# Shaping a minibinder against KhpA

A tyrosine is the only aromatic residue at this site on KhpA, a bacterial RNA-binding protein. Beside it lies a mostly helical patch of aliphatic side chains, bordered by arginines and glutamates.

Target sequence: MKSLTEYIARSLVEHPDEVDVREYRHGGRVTLELQVAKDDMGRVIGKGGRVANAIRNLLRVTAEREGLQVTLDVIEP

Starting binder, 92 residues: SSEEELKAAQLEVTKLIAESVAERYKKARGDKDPNEKVPIKIKRLGEDKYLVTMTFKKDRLLMIADFPKGPRYFPEDSKEWIPDEEFAKKLQ

A model of the two together, with the target as the first chain:
């Protein structure tokens, strides 16, 4: 799920070399922390959180097929 | 079903990626008309793969969204937009 998040974020941003994803696991729960360049925050969040929510929904469905729960946090640089 | 949910989720993310690529292409050309949209066609090729075709002012870009591997442009890894006539020859 880290690699999937990296792929999506890098495809959306102007500074793909500044994309960082960190993964934390606690049993069946996975937390992903996404950091992008300051100028790219709007691209990964989108108006009204639309982009972030689409990414979260994809991660949720993907994780459910593996029996995992996932949370995505977009971190301010 | 989880299969239908997965397809819908992948399609939505594919649309967002395509819109971002098209916007950056328009910006690079110096074209900032918000009313001139880039037509985007998406066709599912397989379980995790989507073919995206974008056309702007006779230029065409083909992208394959492959969710484990990342987007690939036609011809392989090309990000350059090419004329429709030239693009049709490369689909042989």
């Amino acid at each position: 799920m880290k690699s999937l998040t990296e792929y999506i974020a890098r495809s959306l941003v102007e500074h793909p070399d500044e994309v960082d994803v960190r993964e934390y696991r606690h049993g069946g729960r996975v937390t992903l922390e996404l950091q992008v360049a300051k100028d790219d925050m709007g691209r990964v969040i989108g108006k009204g959180g639309r982009v972030a929510n689409a990414i979260r929904n994809l991660l949720r469905v993907t994780a459910e097929r593996e029996g995992l729960q996932v949370t995505l946090d977009v971190i301010e640089p | 079903s989880s299969e239908e949910e997965l397809k819908a989720a992948q399609l939505e993310v594919t649309k967002l990626i395509a819109e971002s690529v098209a916007e950056r292409y328009k910006k690079a050309r110096g074209d900032k008309d918000p009313n001139e949209k880039v037509p985007i066609k998406i066709k599912r090729l397989g379980e995790d793969k989507y073919l995206v075709t974008m056309t702007f002012k006779k230029d065409r870009l083909l992208m394959i969204a492959d969710f484990p591997k990342g987007p690939r442009y036609f011809p392989e890894d090309s990000k350059e937009w090419i004329p429709d006539e030239e693009f049709a020859k490369k689909l042989q």

All structures and binding outcomes here come from computation, not from experiment.

At the start, A9, V13, L16 and I17 on the binder's first helix cover the hydrophobic patch, while binder F67 and P71 meet the tyrosine, target Y7. Each design is compared with the incumbent, the best design so far.

## E3D and D84Q

What happens when E3D shortens an acid in helix 1 and D84Q neutralizes one in helix 2? Predicted binding is improved, and both mutations are carried forward. Unlike the glutamate, D3 forms a salt bridge with target R65, displacing binder E47 as its partner. Position 84 has no stable contact before or after, but neither mutation can be credited alone.

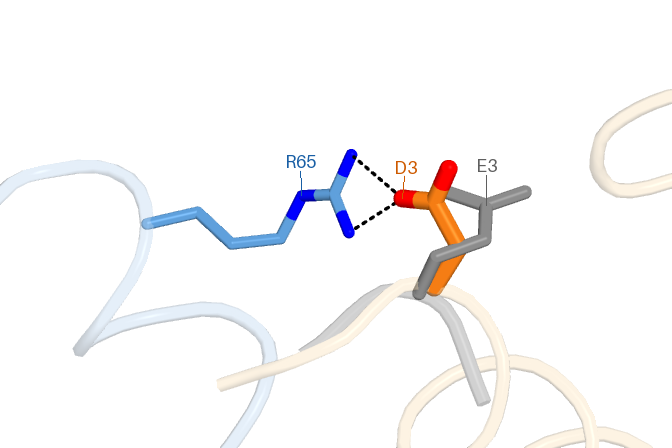
E3D beside target R65, with the old side chain gray, the new one orange and target residues blue. Each close-up shows one of several predicted models, with close polar atoms joined by dashes; a bond that most other predictions lack is treated as absent in the text.

## E12L and R24K

How do E12L and R24K, both in helix 1, fare together? They bring a large predicted loss, and the binder shifts pose. E12 only grazes target A54, whereas L12 settles against A54, I55 and L58. K24 loses the arginine's hydrogen bonds to the backbone of target S11 and V13. The leucine may favor a different placement, the lysine may release an anchor, or both.

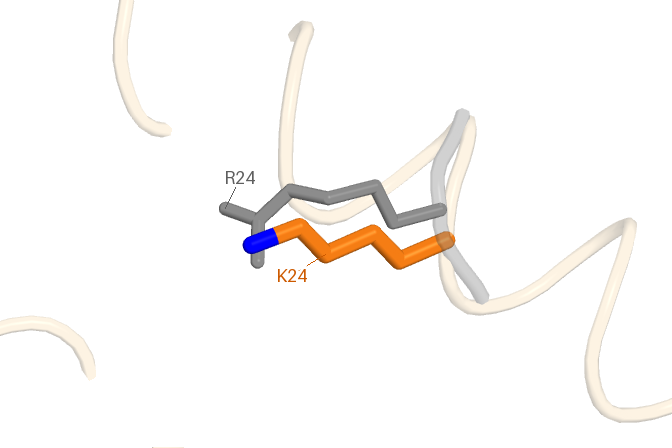
R24K, with the old binder laid onto the new pose and no target residue near enough to draw.

## D59G

Does the loop mutation D59G matter? It is predicted to be helpful and joins the incumbent. Neither residue holds a contact with the target, but binder D66 gains a backbone hydrogen bond to target Y7. Glycine's flexibility may let the nearby strand adjust.

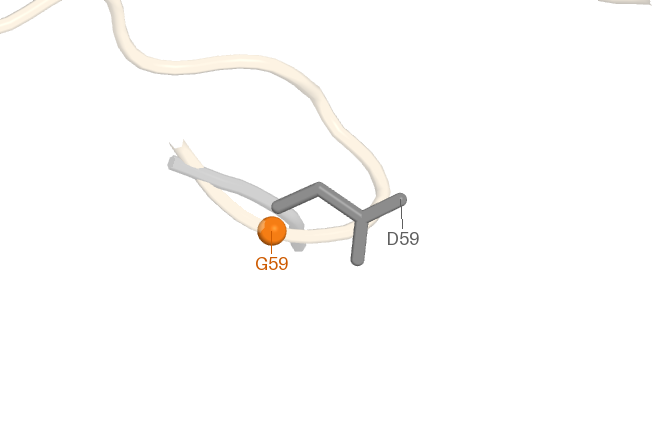
D59G, with no target residue near enough to draw.

## S1T and E5T

What do S1T and E5T do at the binder's N-terminal end? The predicted effect is negative. T1 loses serine's hydrogen bond to the backbone of target V61. T5 still touches V61 but cannot replace glutamate's salt bridge to target R60, and binder D3 parts from target R65. These polar losses may add up.

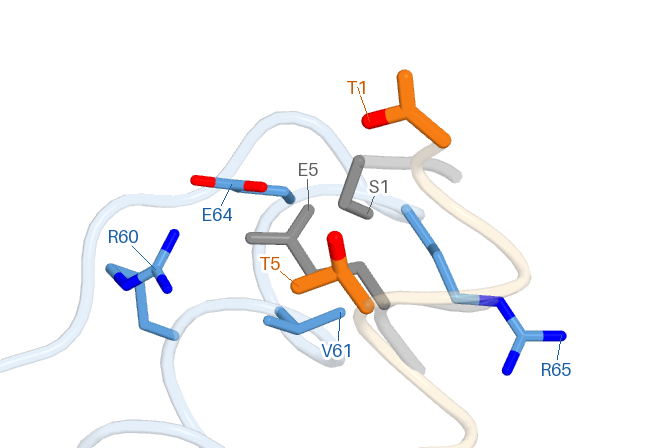
S1T and E5T with target R60, V61, E64 and R65.

## E5R

What if E5R reverses the charge at this position? Predicted binding is essentially unchanged, so E5 stays. The arginine still leans on target V61, but pairs with E64 and sits near the like charge of R60, mirroring the glutamate. With both charges on the target here, either sign seems to find a partner.

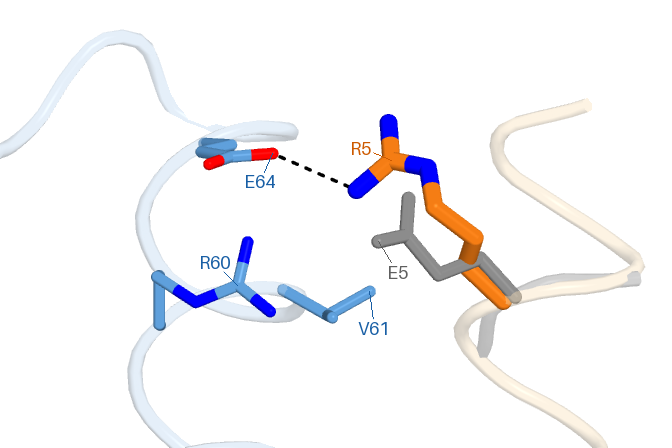
E5R with target R60, V61 and E64.

## R24V

How does helix 1 respond to R24V? The mutation is predicted to be harmful. Valine only brushes target E14 and R43, and its side chain cannot donate arginine's hydrogen bonds to the backbone of target S11 and V13. A new hydrogen bond from binder S20 to target R43 apparently does not compensate. Arginine's reach and bonding seem worth its closeness to the positive R43.

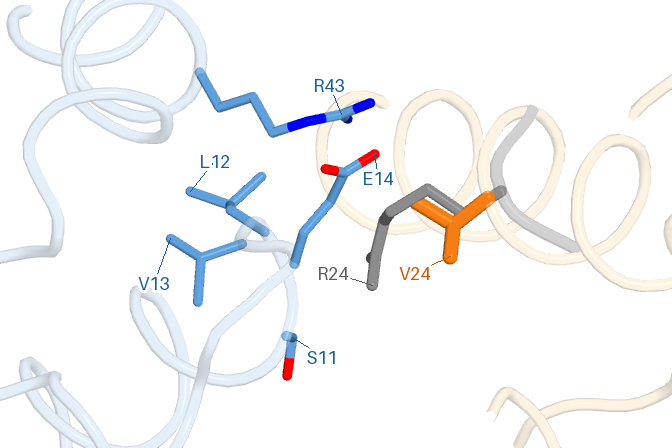
R24V with target S11, L12, V13, E14 and R43.

## E23D

Does shortening another helix 1 acid, with E23D, make a difference? It is predicted to be harmless, and the incumbent stands. Aspartate falls short of glutamate's salt bridge with target R43, while binder P68 comes to rest on target L4. The bridge may be worth little, or the new contact may offset it.

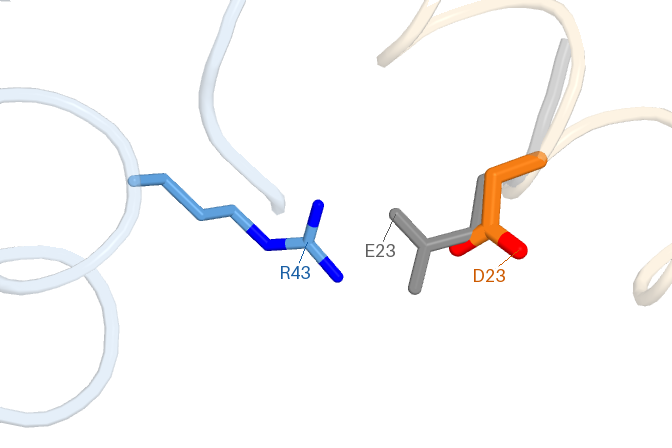
E23D with target R43.

## V13A

What follows when V13A trims the middle of helix 1? Predicted binding is about the same, and valine is retained. It nestles among target I8, A54 and L58, whereas alanine hardly reaches L58. The contacts do not explain this tolerance, though alanine's preference for helices could help.

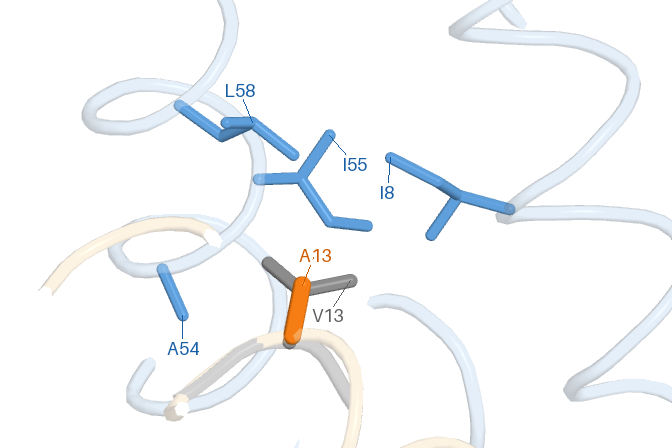
V13A with target I8, A54, I55 and L58.

## I17N and D66W

What comes of pairing I17N in helix 1 with D66W in strand 3? The predicted effect is neutral, and neither is kept. Asparagine preserves isoleucine's contact with target S11 but loses L12, while binder P68 gains contact with target L4. W66 retains the hydrogen bond to target Y7, which fits a bond made through the backbone.

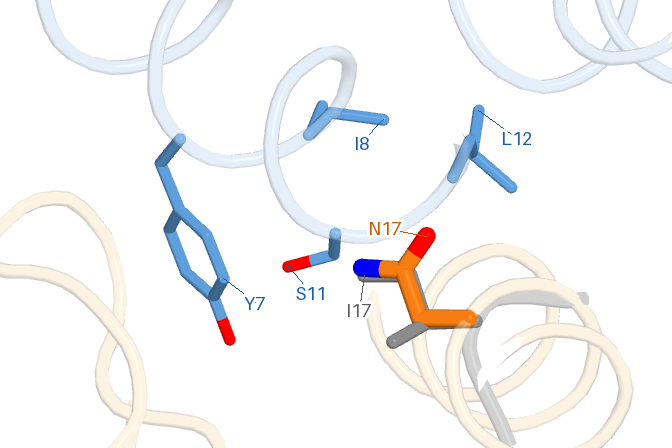
I17N with target Y7, I8, S11 and L12.

## P39K

Does P39K, in a binder loop, have an effect? Predicted binding is unchanged, and the incumbent remains. Neither proline nor lysine engages the target steadily, which probably explains the indifference.

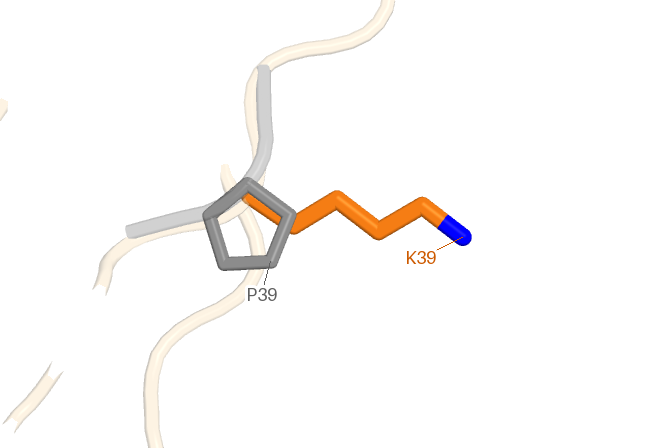
P39K, with no target residue within drawing range.

## A9T and F67V

How does a design with A9T in helix 1 and F67V in a loop compare? It underperforms in silico. T9 adds target N57 to alanine's contact with L58. F67 spans target L4, Y7 and L58, but the smaller valine misses L58. Binder I17 gains target I8, while binder D66 loses its bond to Y7. Losing the ring is a plausible cause, though threonine also suits helices poorly.

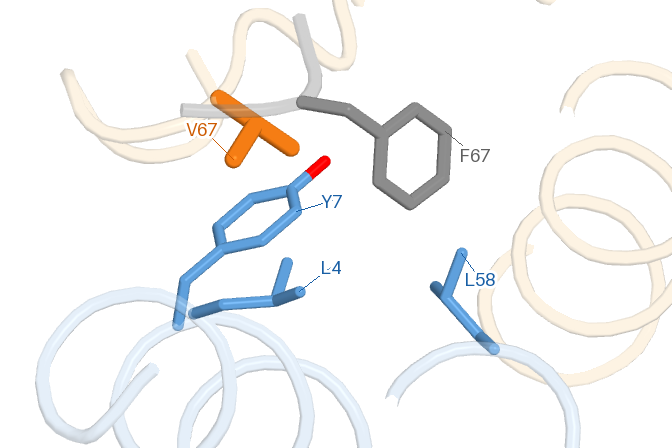
F67V with target L4, Y7 and L58.

## Q10I

What if Q10I makes helix 1 more hydrophobic? Predicted binding is reduced. Glutamine and isoleucine both merely skim target L58, so the mutation adds no real packing, and the contacts leave the loss unexplained.

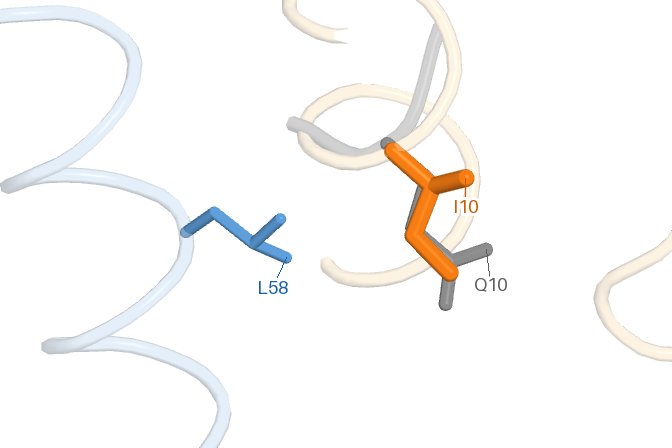
Q10I with target L58.

## A65P

How does strand 3 take A65P? The result is a predicted loss. Both residues have only marginal contact with target Y7. The cause may instead lie in the binder's backbone, which proline constrains and deprives of an amide hydrogen.

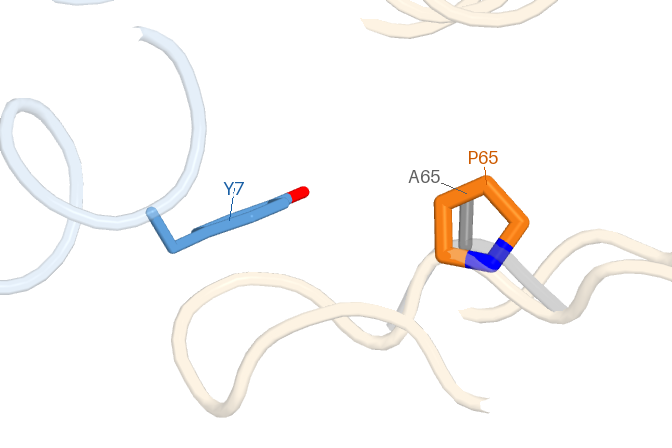
A65P with target Y7.

## S2D

What does S2D do at the start of helix 1? It is predicted to be harmless but is not adopted. Like serine, aspartate stays at the fringe of target R65, so the opposite charges form no salt bridge.

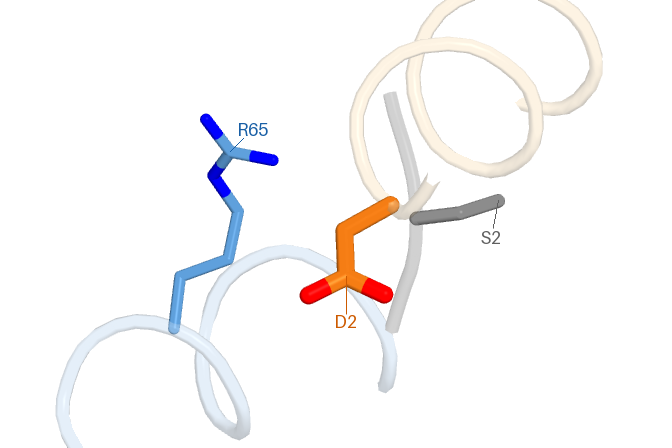
S2D with target R65.

## P71V

How does strand 4 take P71V? This design outperforms the incumbent in silico and replaces it. Valine lies against target Y7, as proline does, while binder F67 trades its packing against Y7 for a backbone hydrogen bond to it. Valine suits strands and may let this region settle better around the tyrosine.

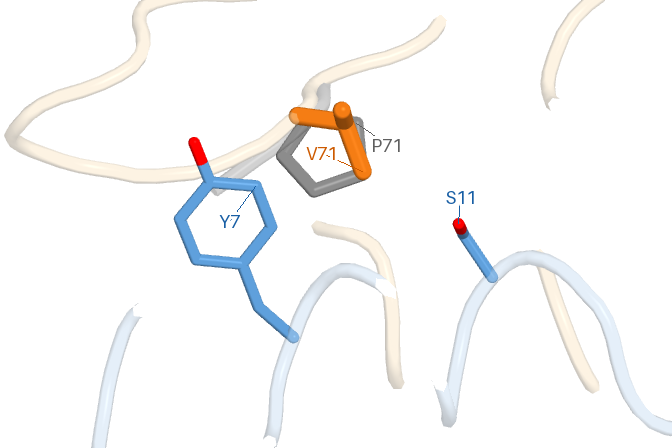
P71V with target Y7 and S11.

## Q84Y

What happens when Q84Y puts a ring on helix 2? The predicted effect is negative. In the incumbent, Q84 now rests against target R10 and S11. Tyrosine keeps both, reaches target P16 and hydrogen-bonds to the R10 backbone. These added contacts do not account for the loss, a reminder that touching more need not mean fitting better.

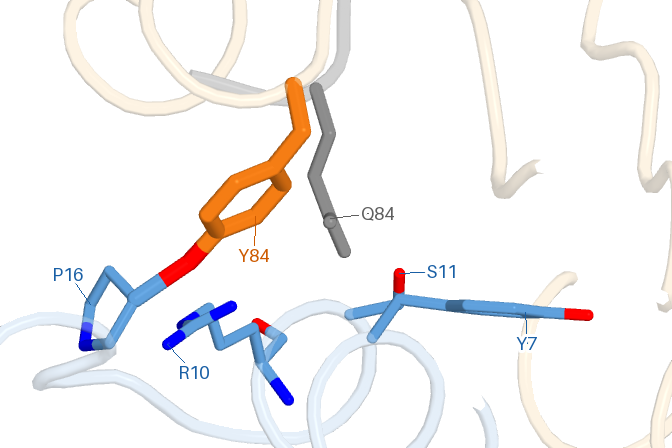
Q84Y with target Y7, R10, S11 and P16.

## K15E and F67L

What is the joint effect of K15E in helix 1 and the loop mutation F67L? Predicted binding is reduced. E15 removes a positive charge near target R50 but finds no stable partner. L67 touches target L4 in place of L58, and binder positions 66 and 67 both lose their backbone bonds to target Y7. New contacts from binder E12, P68 and Q84 apparently fall short. The parallel with F67V points to the phenylalanine, though neither design isolates it.

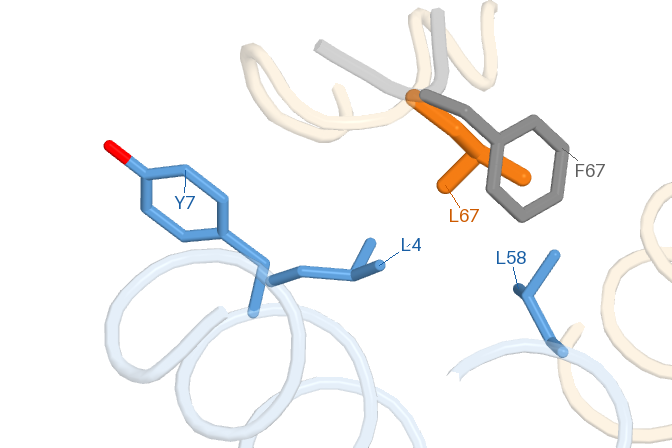
F67L with target L4, Y7 and L58.

## E47R

Does reversing a loop charge with E47R matter? Predicted binding is about unchanged, and E47 stays. The glutamate has no steady partner in the incumbent, whereas arginine approaches the like charge of target R65, and binder D3 loses its salt bridge there. That bridge therefore looks dispensable in this setting.

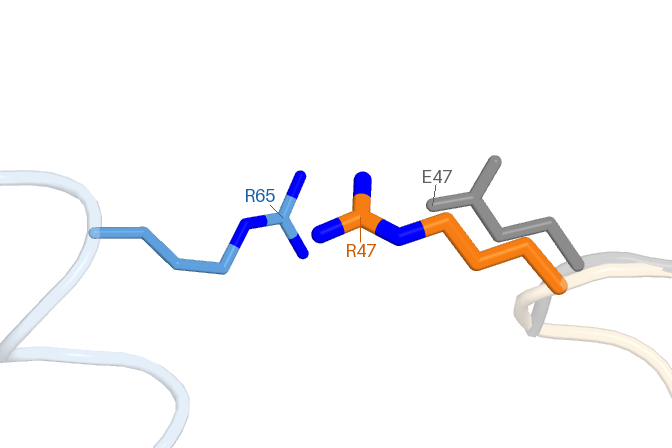
E47R with target R65.

## The resulting design

The best design carries E3D, D59G, P71V and D84Q. It shows a large predicted gain over the start, and its interface is modelled with confidence.

Final sequence: SSDEELKAAQLEVTKLIAESVAERYKKARGDKDPNEKVPIKIKRLGEDKYLVTMTFKKGRLLMIADFPKGVRYFPEDSKEWIPQEEFAKKLQ

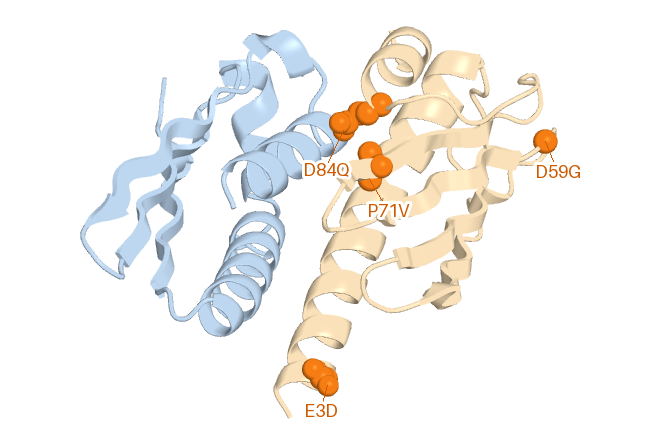
The final complex, with the target pale blue, the binder pale orange and side chains that differ from the start as orange spheres.

## What KhpA wants from a binder

The predictions favor a helix with a nonpolar face, here binder L6, A9, V13, L16 and I17, laid across target I8, L12, V51, A54, L58 and V61. This face has some latitude, since V13A is tolerated, as is I17N alongside D66W. At binder position 24 they favor arginine, which can donate hydrogen bonds to the target backbone at S11 and V13.

Around target Y7, the preferred arrangement has valine at binder position 71 and backbone hydrogen bonds from positions 66 and 67, probably with phenylalanine at 67 to reach target L58. Glycine at binder position 59 seems to help indirectly, and glutamine is preferred to tyrosine at 84.

At the rim, binder D3, E5, E12, E19 and E23 pair with target arginines, although the bridges from D3, E5 and E23 can each be lost or exchanged with little predicted effect. The predictions advise against valine at binder position 24, isoleucine at 10 and proline at 65. With less certainty about the cause, they also disfavor shrinking F67, combining S1T with E5T and, most strongly, combining E12L with R24K.